Ranked variants of a minibinder against CysO-cysteine peptidase

The target is CysO-cysteine peptidase from Planctomycetia.

Target sequence: MPPFTTLSVPDLLLEEVVAHARADVPLECCGLLAGHIRDGTGFVTARFAIENELRSPTDYLTDARGMFFAFRHMRERGLELLAIYHSHPTSAPVPSRRDIEHNTYGESVVHLIVGFAGTIPEVRGWWLTEAGYREAQLGGRG

Starting binder sequence: MLKKLRKEIKEYKKKLDKLFVGAPEASVFLGNMYRALPTIDEELADEYFDALEELVEDIGSKEAEKLLKELRKVARKYVKIRIKEEKKRR

Co-folded model of the target and the binder:
């Protein structure tokens, strides 16, 4: 049962996620989104770019030291973790079998994926489960 | 030996995941540590567990504290043996 049903990502932060993904092509990028949960909506207020330790075009693993700094900052600021993001440098923003099988992060965060299958990057959000995935609702300007 | 330890670690992780429902920071840290164990050194492993112990204190679950202490012991053994085996192959 997810802790919220809608992830609200302000346009500026979404642009930062896409810019991070674009800059790392052809490698997968990754990072974290944090904020507050209110009335069934997760309101993103902060982004933490995390180095992909694998330096891989087809898989990601968030760097441990980056994770430590991000969570320390979240605790100091009273922020909740809402989403983990990564990119698909050459494919659609849909969870791969690897994303599902390597999902060791539980079912309490949204997985935000930036896809570059077309000429314009596309961002979609997902709840991952052992059985598969279902699309998370993304809210923007409100 | 390493395969047996890896299975034990997975079993502790499964139990902790159930207790971390509603605690996404703990879940993500635990998952990241689990995926990283085949490549990290003892110091980084201890840093993961120090952070996890702080997060579990915030949750207030004594069962999670107990399981995490057991997991820490097995993980430490796994990393130590893995590193020793890697050095012998040189």

All structures and outcomes here are computed, not measured.

The first trial makes two substitutions in the binder's second helix, E25N and N32H. E25 lies against target F71 and L81 and hydrogen-bonds to the L81 backbone, while N32 bonds to target T62 and Y105 and touches M67. The sequence containing both is predicted to bind more tightly and becomes the current lead. N25 bonds to the backbones of target L79 and L81, and H32 rests on target T62 and M67, keeping a bond to T62. The added backbone bond may help, but neither substitution is tested alone.

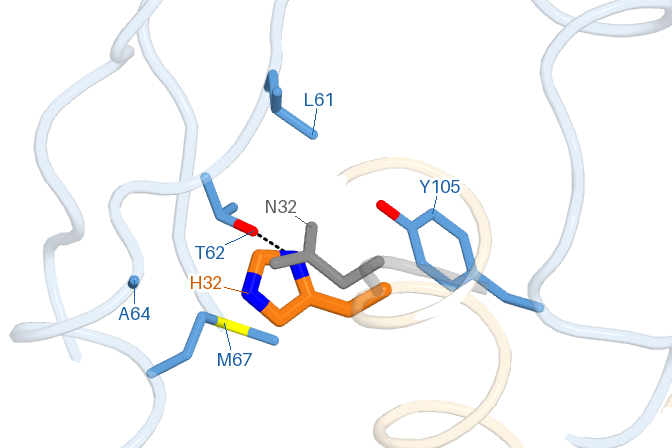
N32H near target T62, M67 and Y105, with the old side chain gray, the new one orange and target residues blue. In every panel, a dashed line is a polar contact in that particular model; the description keeps to bonds found in a majority of the models.

P24A replaces a proline early in the second helix that touches target E80. This variant's predicted affinity sinks below the current lead's. A24 only grazes target L81, S108 and V109, so the lost packing, or the lost rigidity of proline, may be the cost.

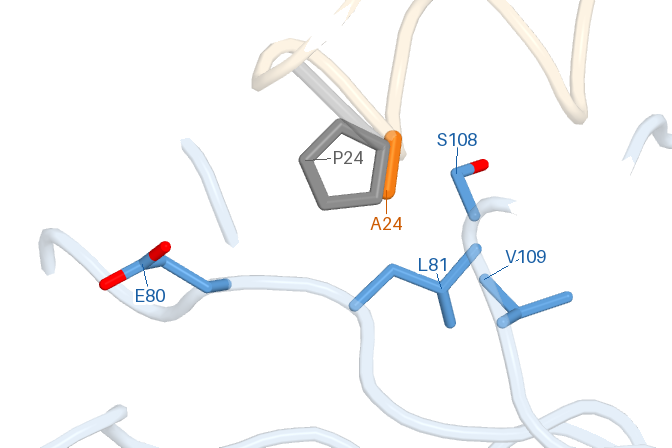
P24A with target E80, L81, S108 and V109.

L44V shortens a third-helix residue that sits on target A64 and F68. With it, the complex is expected to form less readily. Valine hardly reaches either residue, suggesting that this hydrophobic patch needs a longer side chain.

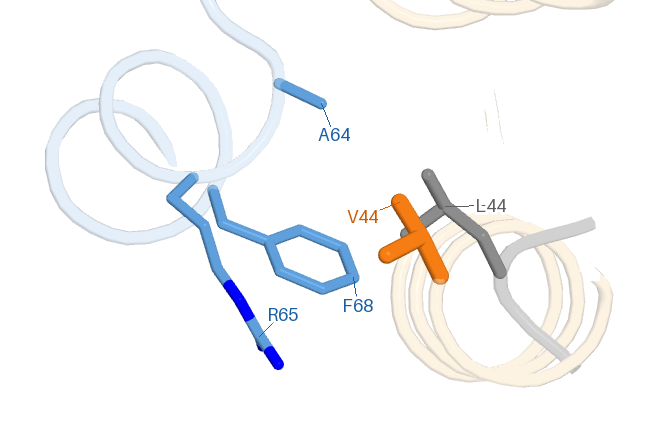
L44V with target A64, R65 and F68.

A23K changes a binder loop residue with no lasting target contact. The modelled outcome is a more stable complex, and K23 joins the current lead. Lysine makes no lasting contact either, so the contacts do not explain the gain.

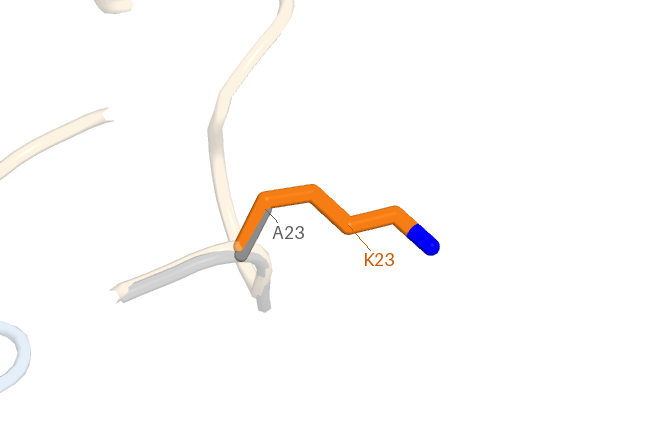
A23K, with no target residue near enough to draw.

L19F enlarges a first-helix residue that does not engage the target. Predicted binding is sharply down. F19 also stays off the target, and binder D58 loses its packing against target R75. The ring may disturb the binder's own helix packing, though the contacts say little about so large a drop.

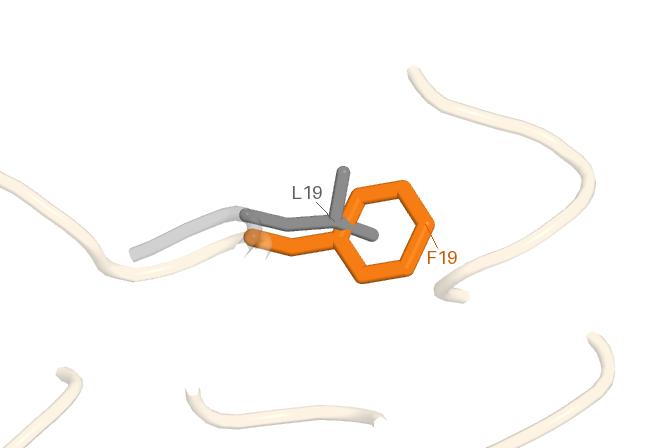
L19F, with no target residue within drawing distance.

The next trial repeats P24A with K23 present, again removing the proline that meets target E80. It is flagged as probably looser in the model. A24 now settles against target L81 and S108, but binder N25 loses its bond to the target L79 backbone, which may outweigh that packing.

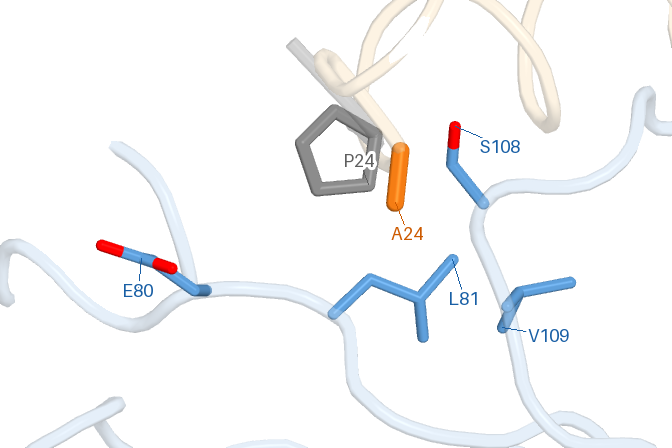
P24A beside target E80, L81, S108 and V109.

F29V removes a second-helix ring that lies against target M67, F68 and F71. The sequence containing it is predicted to bind more loosely. Of these target residues, valine keeps only F71, and binder N25 again loses its bond to target L79. A small branched side chain probably cannot span this broad nonpolar surface.

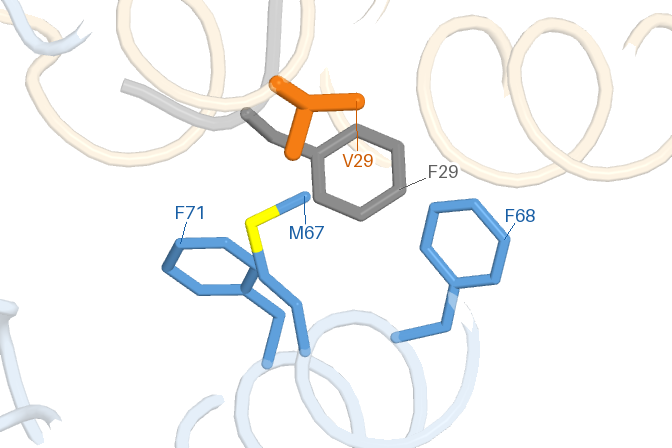
F29V with target M67, F68 and F71.

L19F, P24A, A51L and L55M arrive together. L19 has no steady target contact, P24 touches target E80, and in the third helix A51 and L55 merely brush target F68 and F71, respectively. The variant's predicted affinity rises above the current lead's, and all four are carried forward. L51 packs against target F68, F71 and R72, A24 meets target S108, M55 skims target F71 and R75, and F19 remains off the interface. Leucine filling the space beside the target's aromatic rings is a plausible reason, but the trial does not isolate it. L19F and P24A each scored worse alone, so their cost is either outweighed here or dependent on their neighbours.

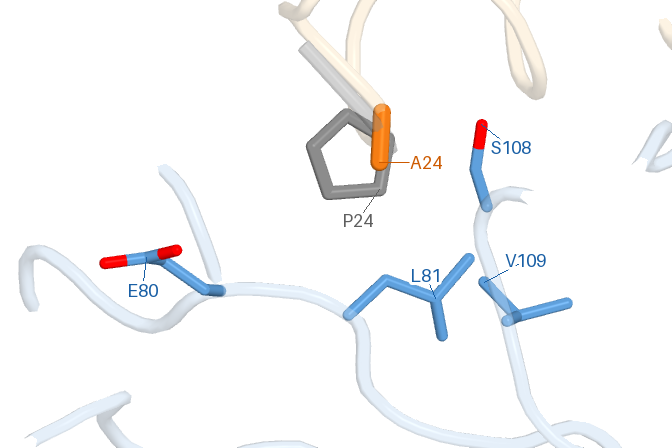
P24A, one of the combined substitutions, with target E80, L81, S108 and V109.

L44W puts a large ring where leucine touches target A64, R65 and F68. The complex is expected to form about as readily, and L44 stays. Tryptophan trades target A64 for F69 while keeping the others, apparently an even exchange of nonpolar surface.

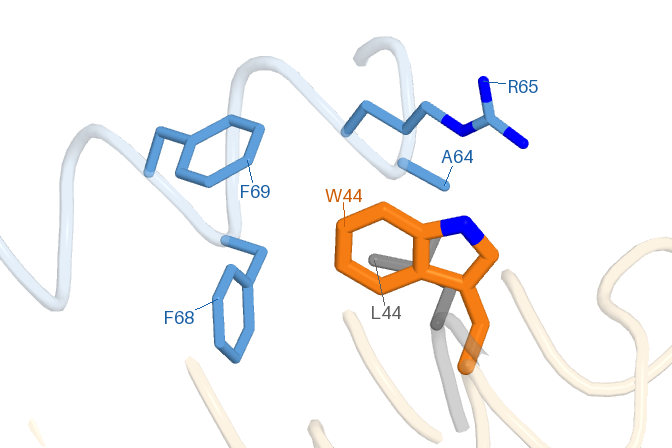
L44W with target A64, R65, F68 and F69.

N25W is paired with E54Y. N25 bonds to the backbones of target L79 and L81 and packs against F71, E80 and L81, while E54, in the third helix, forms a salt bridge with target R75. The computed outcome is a much less stable complex. Both new rings simply lean on target R75. That packing probably cannot repay the lost hydrogen bonds and charge pairing.

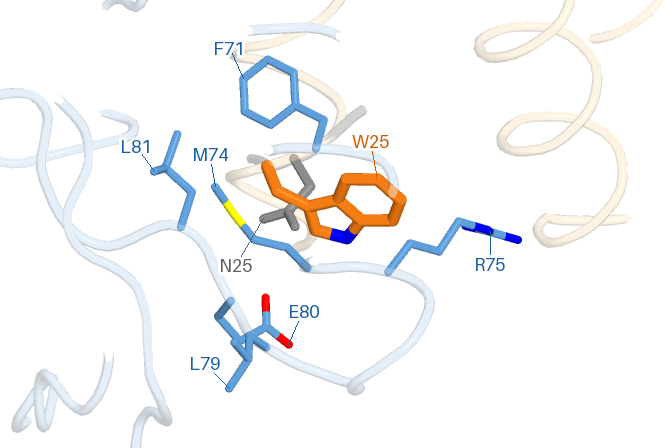
N25W with target F71, R75, L79 and L81.

N25R and L51A change the same asparagine along with the leucine covering target F68, F71 and R72. The prediction is that binding falls steeply. R25 lies along target F71, M74 and R75 without the backbone bonds, and A51 scarcely reaches target F68. Polar anchoring and hydrophobic filling go together, and either loss could dominate.

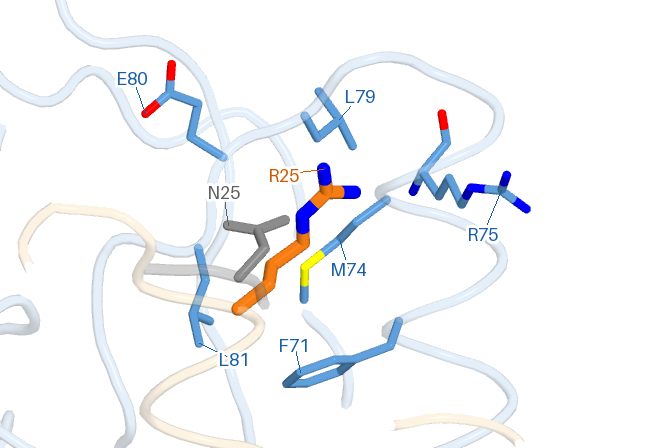
N25R with target F71, M74, R75, L79 and L81.

A45L enlarges a third-helix residue with no persistent target contact. The model flags it as probably tighter, and it enters the current lead. L45 stays off the target too, but binder K13 regains its hold on target T104, and binder S27 its bond to the target Y105 backbone. The effect may be indirect, through packing within the binder.

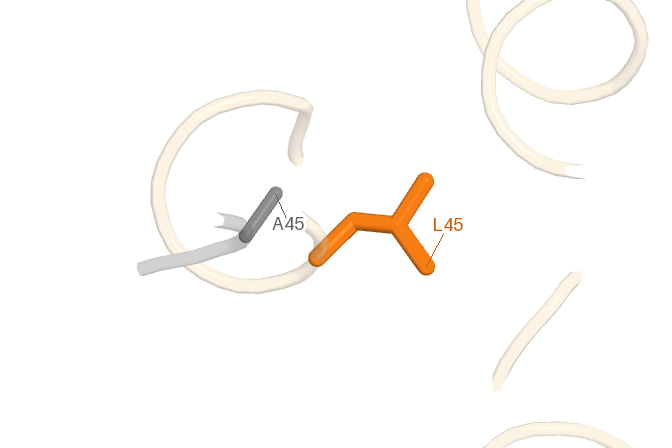
A45L, with no target residue close enough to show.

N25Y comes with R35H. N25 holds the backbone of target L79 and L81, and R35, in the second helix, bonds to the target Y60 backbone and rests on L61 and H102. The sequence containing both is predicted to bind more loosely. Y25 lies on target F71, M74 and R75, while H35 touches only target T104. Both positions give up bonds to loop backbone, a likely source of the decline.

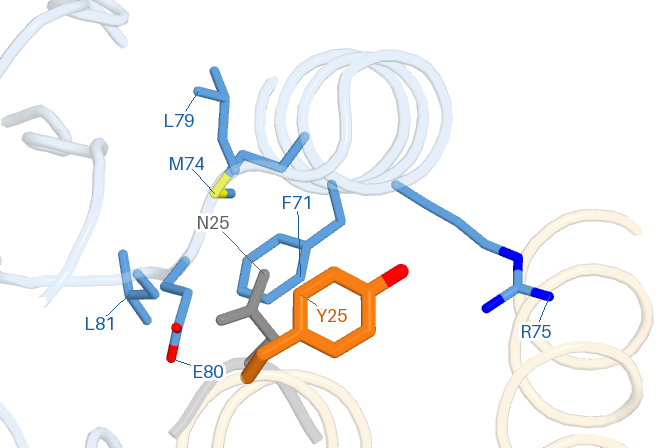
N25Y with target F71, M74, R75, L79 and L81.

E47R reverses the charge of a third-helix residue that pairs with target R65 and touches F68. Its predicted affinity stays about level, and E47 is kept. R47 still touches target F68 but sits near the like charges of R65 and R72. Binder D41 takes up a salt bridge with target R65, which may compensate.

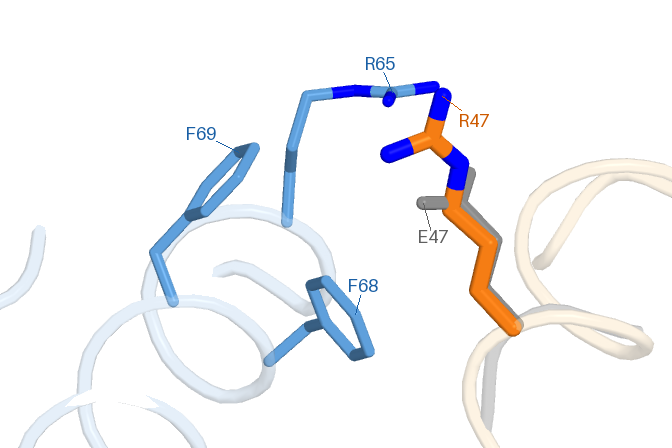
E47R with target R65, F68 and F69.

G22Y, S27Y, E47D and Y48H form one trial. Loop residue G22 grazes target S108, S27 in the second helix bonds to target Y105, and E47 pairs with target R65. Y48, in the third helix, covers target A64 and F68 and bonds to the A64 backbone. The complex is expected to form about as readily, so none is retained. Y22 has no steady contact, Y27 packs against target Y105 and G106, and D47 and H48 keep their positions' packing without the polar links. The new packing may offset those losses.

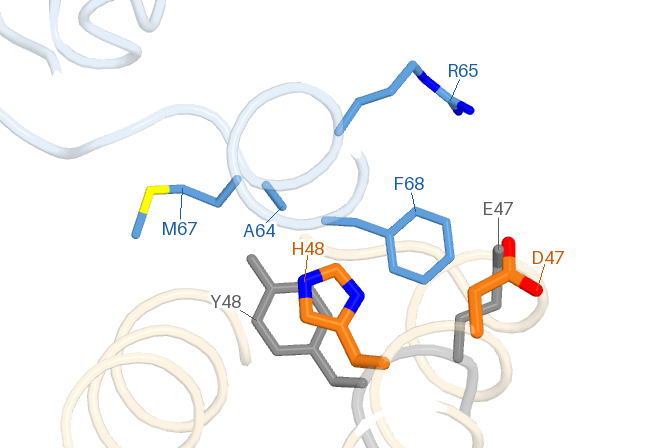
Y48H and E47D with target A64, R65, M67 and F68.

Y34D, R35K, E54P and M55V span the second and third helices. Y34 rests on target T104, R35 bonds to target Y60, E54 pairs with target R75, and M55 skims target F71 and R75. The modelled outcome is a less stable complex. D34 and V55 make no steady contact, K35 bonds to the target H102 backbone instead, and P54 touches target R75 without a salt bridge. Proline may also distort the helix, but the causes cannot be separated.

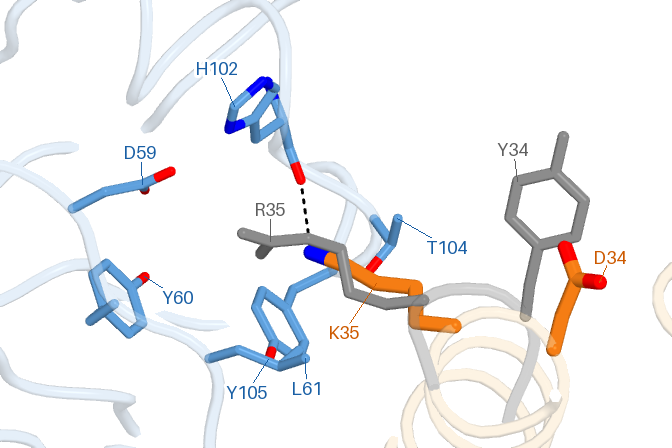
R35K and Y34D with target Y60, L61, H102 and T104.

L44Q and D58Q alter the third helix, where L44 covers target A64, R65 and F68 and D58 forms a salt bridge with target R75. Predicted binding is down. Q44 only brushes target A64, Q58 offers target R75 a neutral hydrogen bond, and binder E47 loses its pairing with target R65. Weaker packing and weaker charge attraction may both contribute.

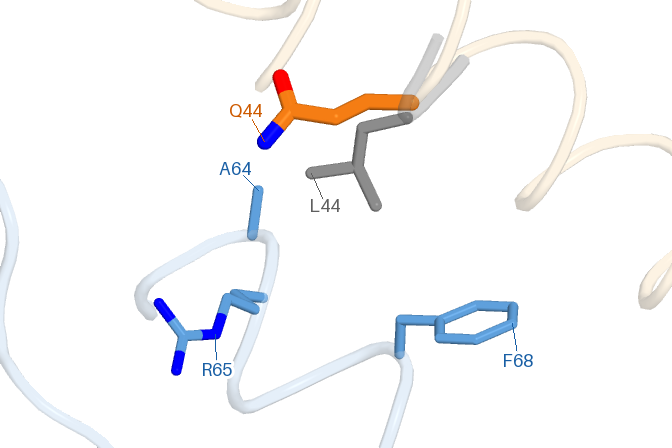
L44Q with target A64, R65 and F68.

L44K and Y48F change two residues sharing the target A64 and F68 patch, where Y48 also bonds to backbone. The pair is flagged as probably far looser in the model. K44 places a positive charge against target R65, and F48 keeps only its packing on target A64. Repulsion likely adds to the loss of the hydrogen bond and of both residues' contact with target F68.

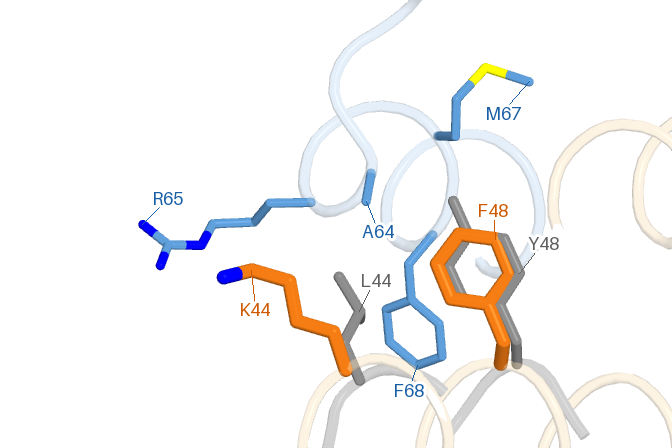
Y48F and L44K with target A64, R65, M67 and F68.

The best design overall is the lead produced by A45L, which carries L19F, A23K, P24A, E25N, N32H, A45L, A51L and L55M. It is predicted to bind far better than the start, and its interface is modelled with confidence.

Final binder sequence: MLKKLRKEIKEYKKKLDKFFVGKANASVFLGHMYRALPTIDEELLDEYFDLLEEMVEDIGSKEAEKLLKELRKVARKYVKIRIKEEKKRR

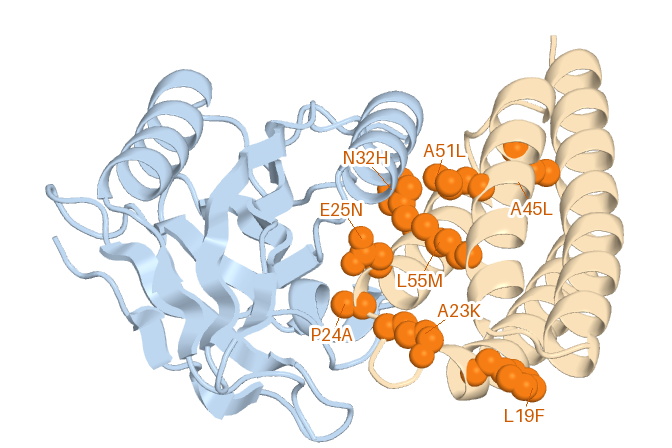
The final complex, with the target pale blue, the binder pale orange and side chains that differ from the start as orange spheres.

The predictions favor a binder that covers the target's helical face around A64, F68 and F71 with sizeable nonpolar or aromatic side chains, here F29, L44, Y48 and L51. Tryptophan is tolerated at binder position 44, whereas valine falls short at both 29 and 44. The target's loops appear to want hydrogen-bond partners: binder N25 for target L79 and L81, H32 for target T62, R35 for target Y60, and K13 and the G31 backbone for target T104. Acidic binder residues E54 and D58 complement target R75, while the charge at binder position 47 matters less.

The predictions argue against bulky replacements for binder N25, glutamine or lysine at 44, and loss of the acids facing target R75, although each was tested only alongside other substitutions. They also favor keeping binder K23 and L45, which each improve modelled binding without steadily touching the target.